The target is a chromosome segregation ATPase from Burkholderiales, or possibly one domain of it: MDHQSVKQSLDRLRAALESGAPLDDQLKSDLAALDADIHRLIDGQPPQAETGLVERARELSLRFAERHPTVALVLRELGTLLEGIGA

The starting binder is a nanobody (VHH): EVQLVESGGGVVQPGRSLRLSCAASGFTISKYEMHWVRQAPGKGLEWIGNINSKGSTKYNPSLKSLVTISRDDSTNTLYLQMNSLRAEDTAIYYCARMNDEDGEYYGGDEPSVYWGKGTLVTVSS

Predicted complex (target, then binder):
Amino acid sequence: MDHQSVKQSLDRLRAALESGAPLDDQLKSDLAALDADIHRLIDGQPPQAETGLVERARELSLRFAERHPTVALVLRELGTLLEGIGA
Amino acid sequence: EVQLVESGGGVVQPGRSLRLSCAASGFTISKYEMHWVRQAPGKGLEWIGNINSKGSTKYNPSLKSLVTISRDDSTNTLYLQMNSLRAEDTAIYYCARMNDEDGEYYGGDEPSVYWGKGTLVTVSS
């Protein structure tokens, strides 16, 4: 299982979050929870949340799309990568 | 093989204009939503704007008066025109292709986003 592409996408996600002031703390919190569960997946740990990673990434991408396009772009990338590895 | 190669970066003086190019190969640029994103040293990724398959553009509101995105379908090239450059525009500039498919969720081997390697722009006197 090749996790390198997922790790690269996670680095881009963190960089996208650093580029401007977040406008919605709840969205930022939901994104941080997703990031943590993806890292647990990479480390062979079970996720904390019950909802699947791909669905969560896609939902968040839609919520970020208008006001945070870079975050939305990277979340779309991440969702497809996660699907490719069976998450 | 899908490739995106940015060029046109370099050292420019403040107040000048610069046009960056993103040469695409392995796909037809007009079929995809194309984006420009930048990362200043020690900073995060900042969205500049996009151009969709229909040719419509959207821009980061903070940059809208300073940038223009276009493409040349005959050369399969995406462009970013930047005007009135400032020191804070110093960054690595990336182009990215987003898969513009709507509809059913896909479980596939194809990435939904391809990133270029970036071109460095330094705005310095």

The site is mostly helical, spanning target residues Arg12 to Ser19 and Pro69 to Glu83, along with Arg58. The binder meets it with framework residues Leu45, Trp47 and Trp115, with His35 of CDR1, and with its long CDR3 loop. Numbering runs sequentially along each chain and follows no antibody scheme. All structures and binding outcomes here are computed, not measured. Each mutant is made from and compared with the baseline, the best design so far.

What happens when CDR3 receives N99D/E101Y? Predicted binding stays about the same, so the starting design remains the baseline. Asp99 keeps the backbone hydrogen bond that Asn99 makes to target Arg76, and Tyr101 lies against that arginine, which Glu101 only grazes. An aromatic ring can be a good partner for arginine, but the pair brings no net gain.

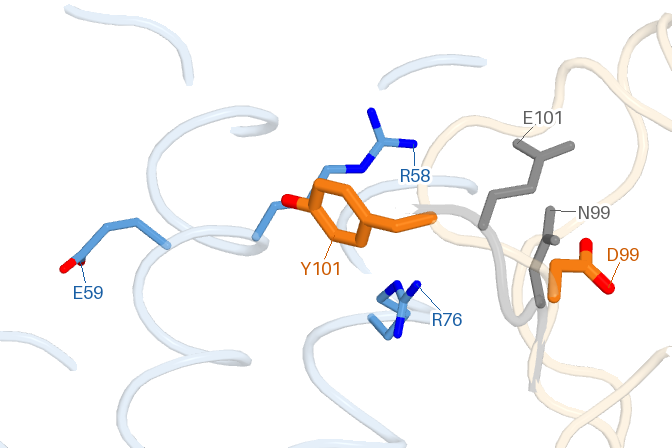
N99D/E101Y near target Arg58, Glu59 and Arg76, with the old binder laid onto the new pose, old side chains in gray, new ones in orange and target residues in blue. Throughout, dashed lines are the polar contacts of just the one model drawn; only those that persist from model to model count as bonds in the text.

How does P111V, further along CDR3, fare? It comes out level in the prediction and is not kept. Proline and valine both just brush target Thr80, so the rigid proline ring appears dispensable here.

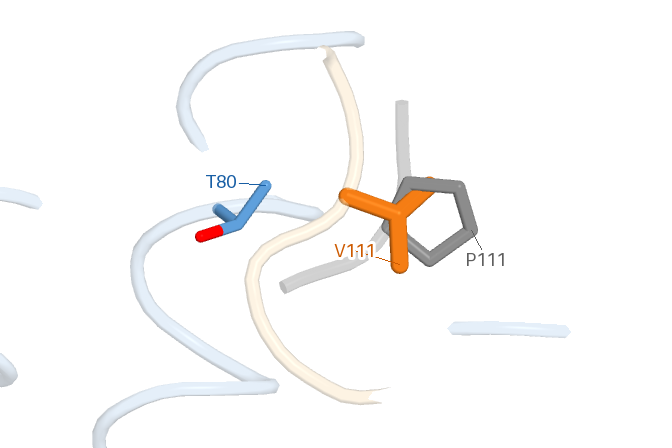
P111V beside target Thr80.

What does Y105S, a large-to-small swap in CDR3, do? Modelled binding hardly moves, and the baseline stands. Tyr105 forms a hydrogen bond with target Glu83, whereas serine makes no lasting contact. The bond probably adds little, as is common when water can satisfy the same polar groups.

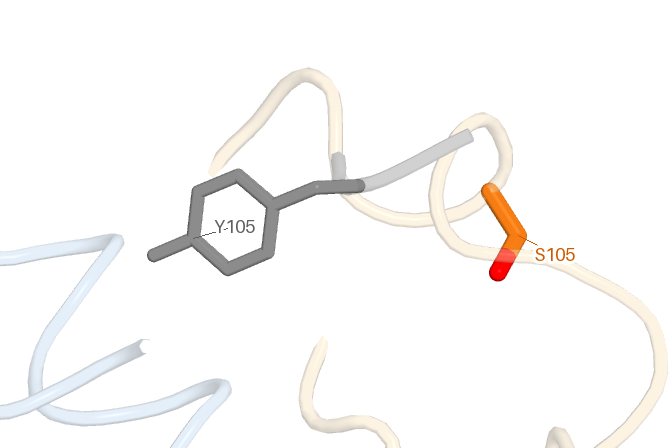
Y105S, with the old binder laid onto the new pose and no target residue close enough to draw.

And what of Y105N, at the same position? This too leaves predicted binding essentially unchanged and is set aside. Asparagine trades the hydrogen bond for a glancing touch on target Glu83, further evidence that the interface does not depend on the tyrosine.

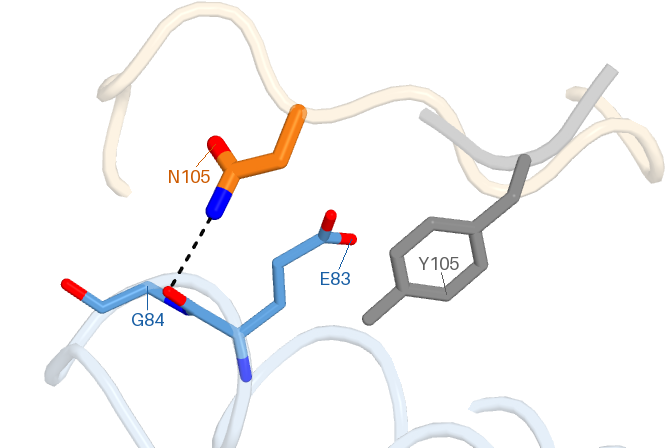
Y105N near target Glu83 and Gly84, with the old binder overlaid on the new pose.

What follows from the CDR3 pair M98L/S112A? The prediction is a tie, and neither edit is kept. Leu98, like methionine, rests against target Leu73 and Arg76. Ser112 hydrogen-bonds to target Thr80 and the backbone of target Arg76; alanine gives up those bonds and the threonine contact, leaning on the arginine instead. Either the new packing compensates or the bonds are worth little.

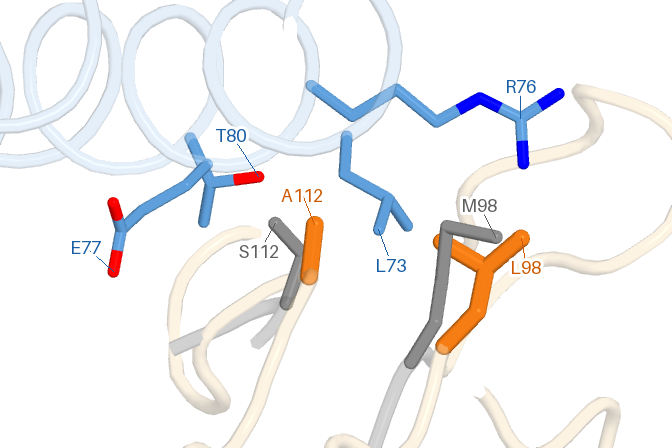
M98L/S112A among target Leu73, Arg76, Glu77 and Thr80.

How does the middle of CDR3 respond to Y106F/G108A? Computed binding is much as before, leaving the baseline in place. Neither tyrosine nor phenylalanine at 106 holds a steady contact, and Ala108 only skims target Gly84, where glycine makes no lasting contact at all. This stretch seems peripheral.

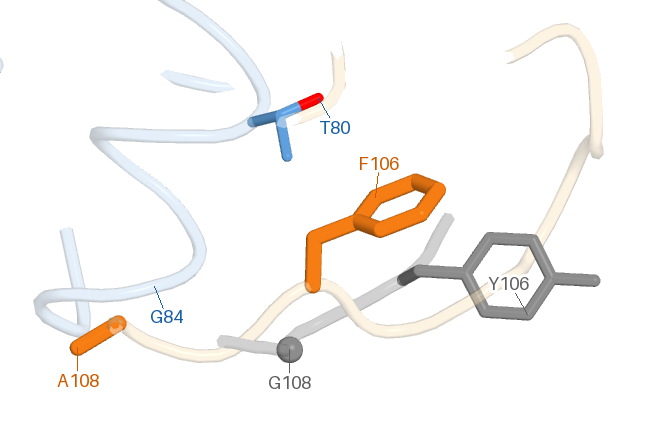
Y106F/G108A near target Thr80 and Gly84, with the old binder overlaid on the new pose.

What about A96W, at the base of CDR3? It is predicted to impair binding severely and is discarded. Ala96 lies just within reach of target Leu73. With tryptophan, the binder cannot be placed reliably, so there are no new contacts to interpret. A plausible reason is that the bulky ring does not fit a space suited to a methyl group.

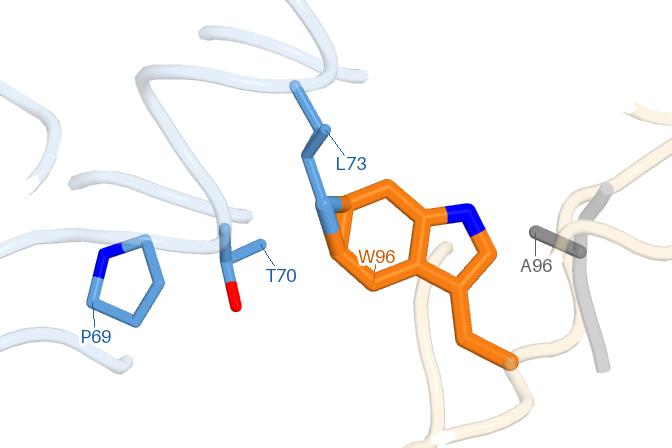
A96W with target Pro69, Thr70 and Leu73.

Where does Y106N/P111S, with two small polar residues in CDR3, land? It draws level in the prediction and is not adopted. Position 106 still has no stable partner, and Ser111 grazes target Thr80 as proline does. The neighboring binder residue Ser112 loses its hydrogen bond to that threonine at no evident cost.

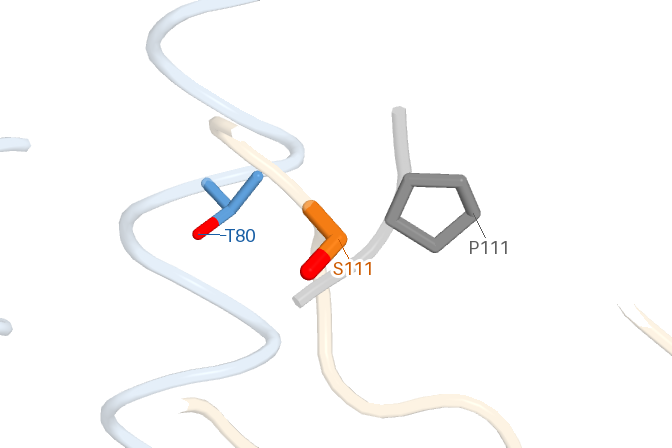
The P111S edit beside target Thr80.

What is the effect of M98L/S112H? This mutant comes out behind in the prediction and is dropped. In the baseline, Met98 covers target Leu73 and Arg76, while Ser112 bonds to target Arg76 and Thr80; the mutant gives no trustworthy pose for comparison. Since Leu98 is tolerated alongside Ala112, crowding by the larger histidine is a reasonable suspicion, though neither edit is tested alone.

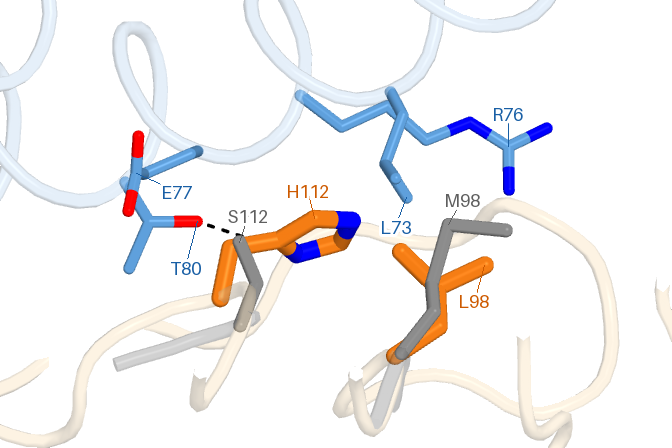
M98L/S112H with target Leu73, Arg76, Glu77 and Thr80.

What does reversing a CDR3 charge with E101K do? Predicted binding is about the same, so glutamate stays. Its faint contact with target Arg76 disappears with lysine. Position 101 is probably too loosely engaged for its charge to matter much.

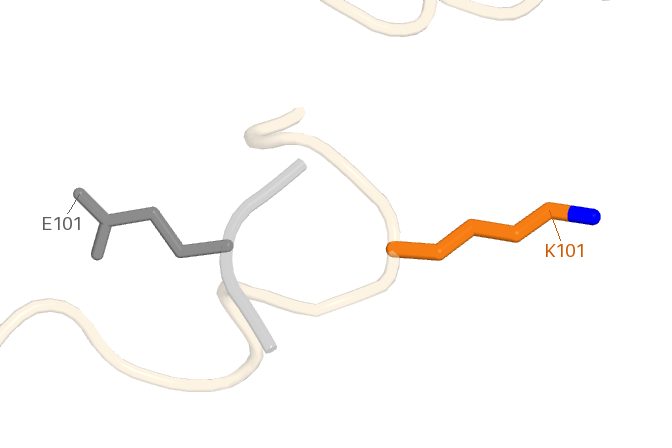
E101K, with the old binder laid onto the new pose and no target residue near enough to show.

How does M98L/Y105E compare? The model puts it on a par with the baseline, which is retained. Leu98 keeps methionine's contact with target Arg76 but here no longer presses on target Leu73. Glu105 loses the tyrosine's hydrogen bond to target Glu83 and finds no steady replacement, in keeping with the earlier tolerance at 105.

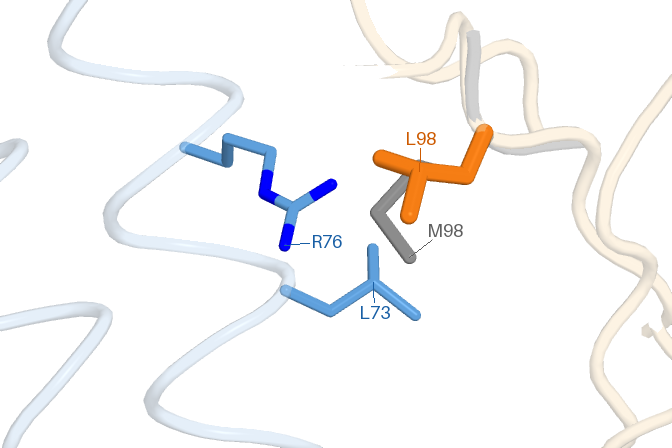
The M98L edit beside target Leu73 and Arg76.

Turning to CDR1, what comes of H35I? It is predicted to impair binding, and histidine stays. His35 sits against target Leu73, while the isoleucine mutant has no dependable pose. A hydrophobic residue might seem a natural match for leucine, but a branched side chain may be a poor substitute for a flat, polar ring. The contacts do not settle the cause.

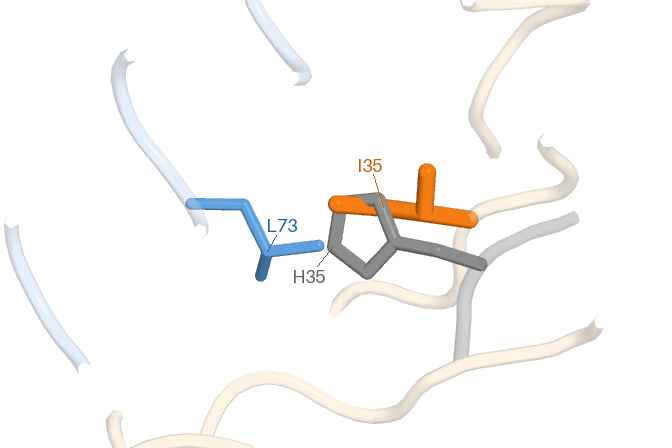
H35I beside target Leu73.

Back in CDR3, what does E101W/Y106N bring? There is no appreciable change in modelled binding, and neither edit carries forward. Despite its size, Trp101 touches target Arg76 as lightly as glutamate does, and position 106 stays disengaged. A larger side chain does not necessarily make a larger interface.

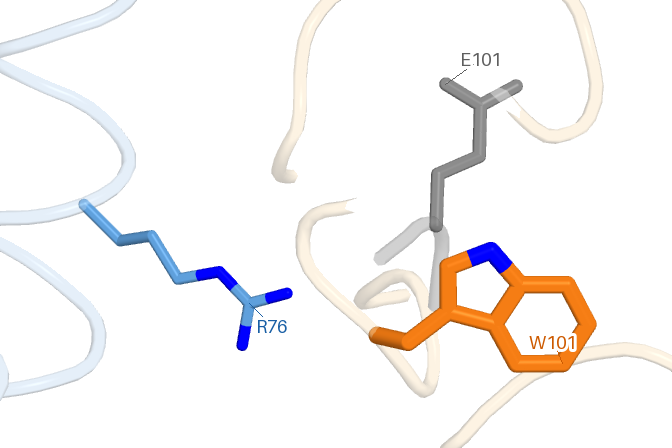
The E101W edit near target Arg76.

How does the CDR3 pair E110D/S112P perform? It finishes about even in the prediction, so the baseline holds. Glu110 only brushes target Thr80, whereas Asp110 lies against target Arg76 and forms a salt bridge with it. Binder Asn99 also gains a hydrogen bond to that arginine. Meanwhile, Pro112 rests on target Thr80 without serine's hydrogen bonds, and binder Val113 loses its packing against target Leu73. The gains and losses may cancel.

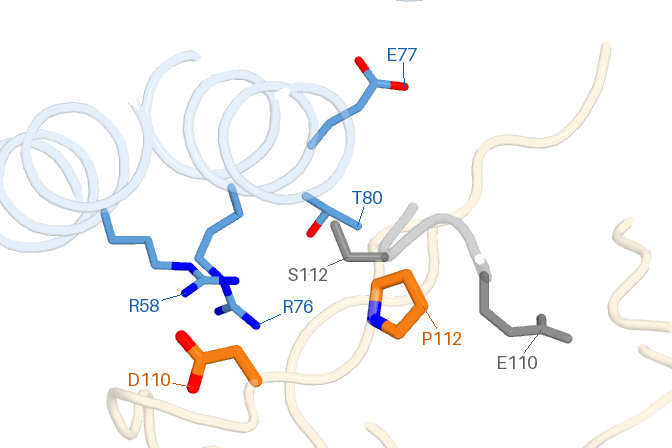
E110D/S112P among target Arg58, Arg76, Glu77 and Thr80.

What happens when two earlier edits meet in N99D/P111V? Predicted binding is again little changed, and the mutant is set aside. Asp99 now only grazes target Arg76, without the backbone hydrogen bond seen with asparagine. Val111 settles against target Leu81, in place of proline's light touch on target Thr80. The contacts shift without any evident advantage.

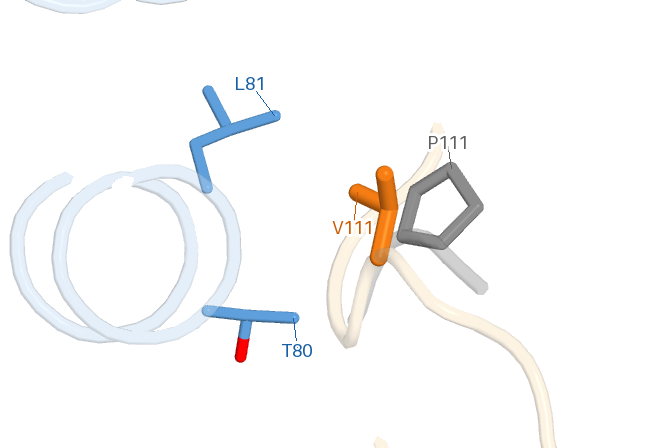
The P111V edit with target Thr80 and Leu81.

And how does M98D/P111V fare? It comes out far ahead in the prediction, and both edits enter the new baseline. Asp98 preserves methionine's packing against target Leu73 and Arg76 and adds a salt bridge to the arginine. Val111 merely skims target Thr80, like proline, and binder Ser112 loses its hydrogen bond to that threonine. Because P111V alone is neutral, the aspartate is the likely source of the gain. Methionine and leucine can touch the arginine from this position, but neither can complement its positive charge.

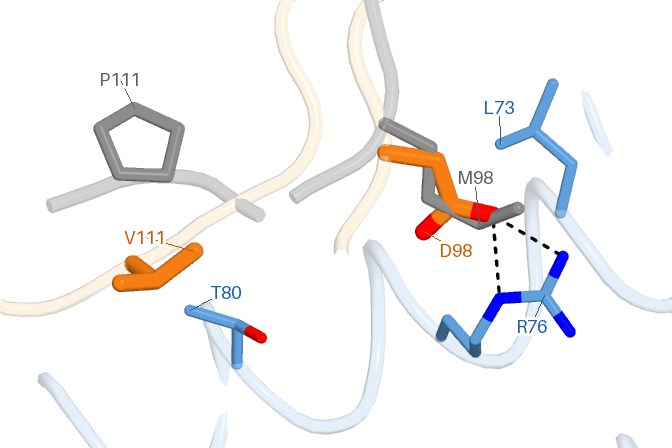
M98D/P111V with target Leu73, Arg76 and Thr80.

What does N99L, at the next position in CDR3, do to this baseline? It is predicted to improve binding and is carried forward. Asn99 has no steady target contact in the Asp98 background, whereas Leu99 lies against target Arg76. Binder Asp98 stops packing against the arginine but keeps the salt bridge. This suggests a division of labor, with aspartate pairing with the charged tip and leucine supplying nonpolar contact.

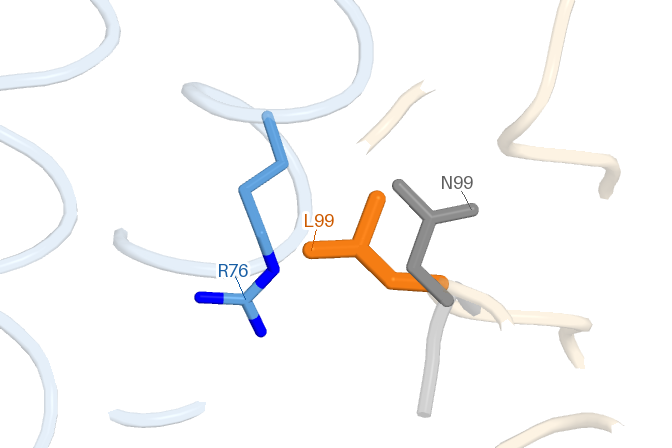
N99L beside target Arg76.

With Leu99 in place, what happens if D98M restores the original methionine? The mutant falls far behind in the prediction, so Asp98 stays. Met98 contacts target Leu73 and Arg76, but the salt bridge is gone, and binder Leu99 no longer rests on the arginine. This single edit isolates the importance of Asp98, and suggests that its salt bridge also helps hold the arginine where the leucine can reach it.

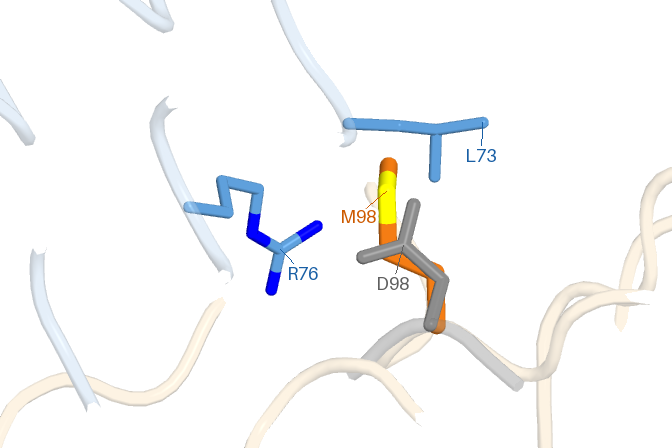
D98M beside target Leu73 and Arg76.

The best design overall carries M98D/N99L/P111V, has a confidently modelled interface and is predicted to bind far better than the start: EVQLVESGGGVVQPGRSLRLSCAASGFTISKYEMHWVRQAPGKGLEWIGNINSKGSTKYNPSLKSLVTISRDDSTNTLYLQMNSLRAEDTAIYYCARDLDEDGEYYGGDEVSVYWGKGTLVTVSS

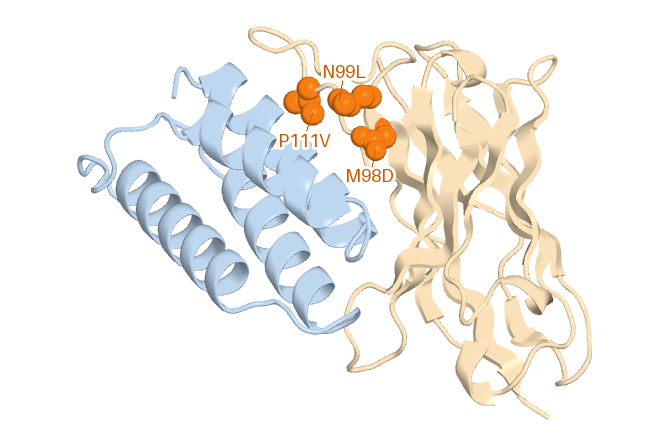
The whole final complex, with the target in pale blue, the binder in pale orange and the side chains that differ from the start as orange spheres.

Above all, the predictions favor a binder that meets target Arg76 with both charge and packing: aspartate at 98 for the salt bridge and leucine at 99 for nonpolar contact. Placement and context seem to matter, since the mutants carrying aspartate at 99 or 110 gain nothing overall, even when Asp110 bridges to the same arginine.

Around this pair, the favored design covers target Leu73 with binder His35, Asp98, Val113 and Trp115. Binder Trp115 also lies against target Arg12 and hydrogen-bonds to target Glu77. Binder Leu45 nestles against target Arg12, Ala15 and Thr70, with backbone hydrogen bonds to target Ala15 and Ser19, and binder Trp47 rests on target Pro69. The hydrophobic residues at binder positions 45, 47, 113 and 115 are never varied, so the case for keeping them comes from their modelled contacts alone.

Binder positions 101, 105, 106, 108, 110 and 111 tolerate the replacements tried, and Val111 shows no benefit of its own. The predictions favor keeping alanine at 96, histidine at 35 and a compact residue such as serine, alanine or proline at 112. They argue against tryptophan at 96, isoleucine at 35, histidine at 112 together with leucine at 98, and giving up the negative charge at 98.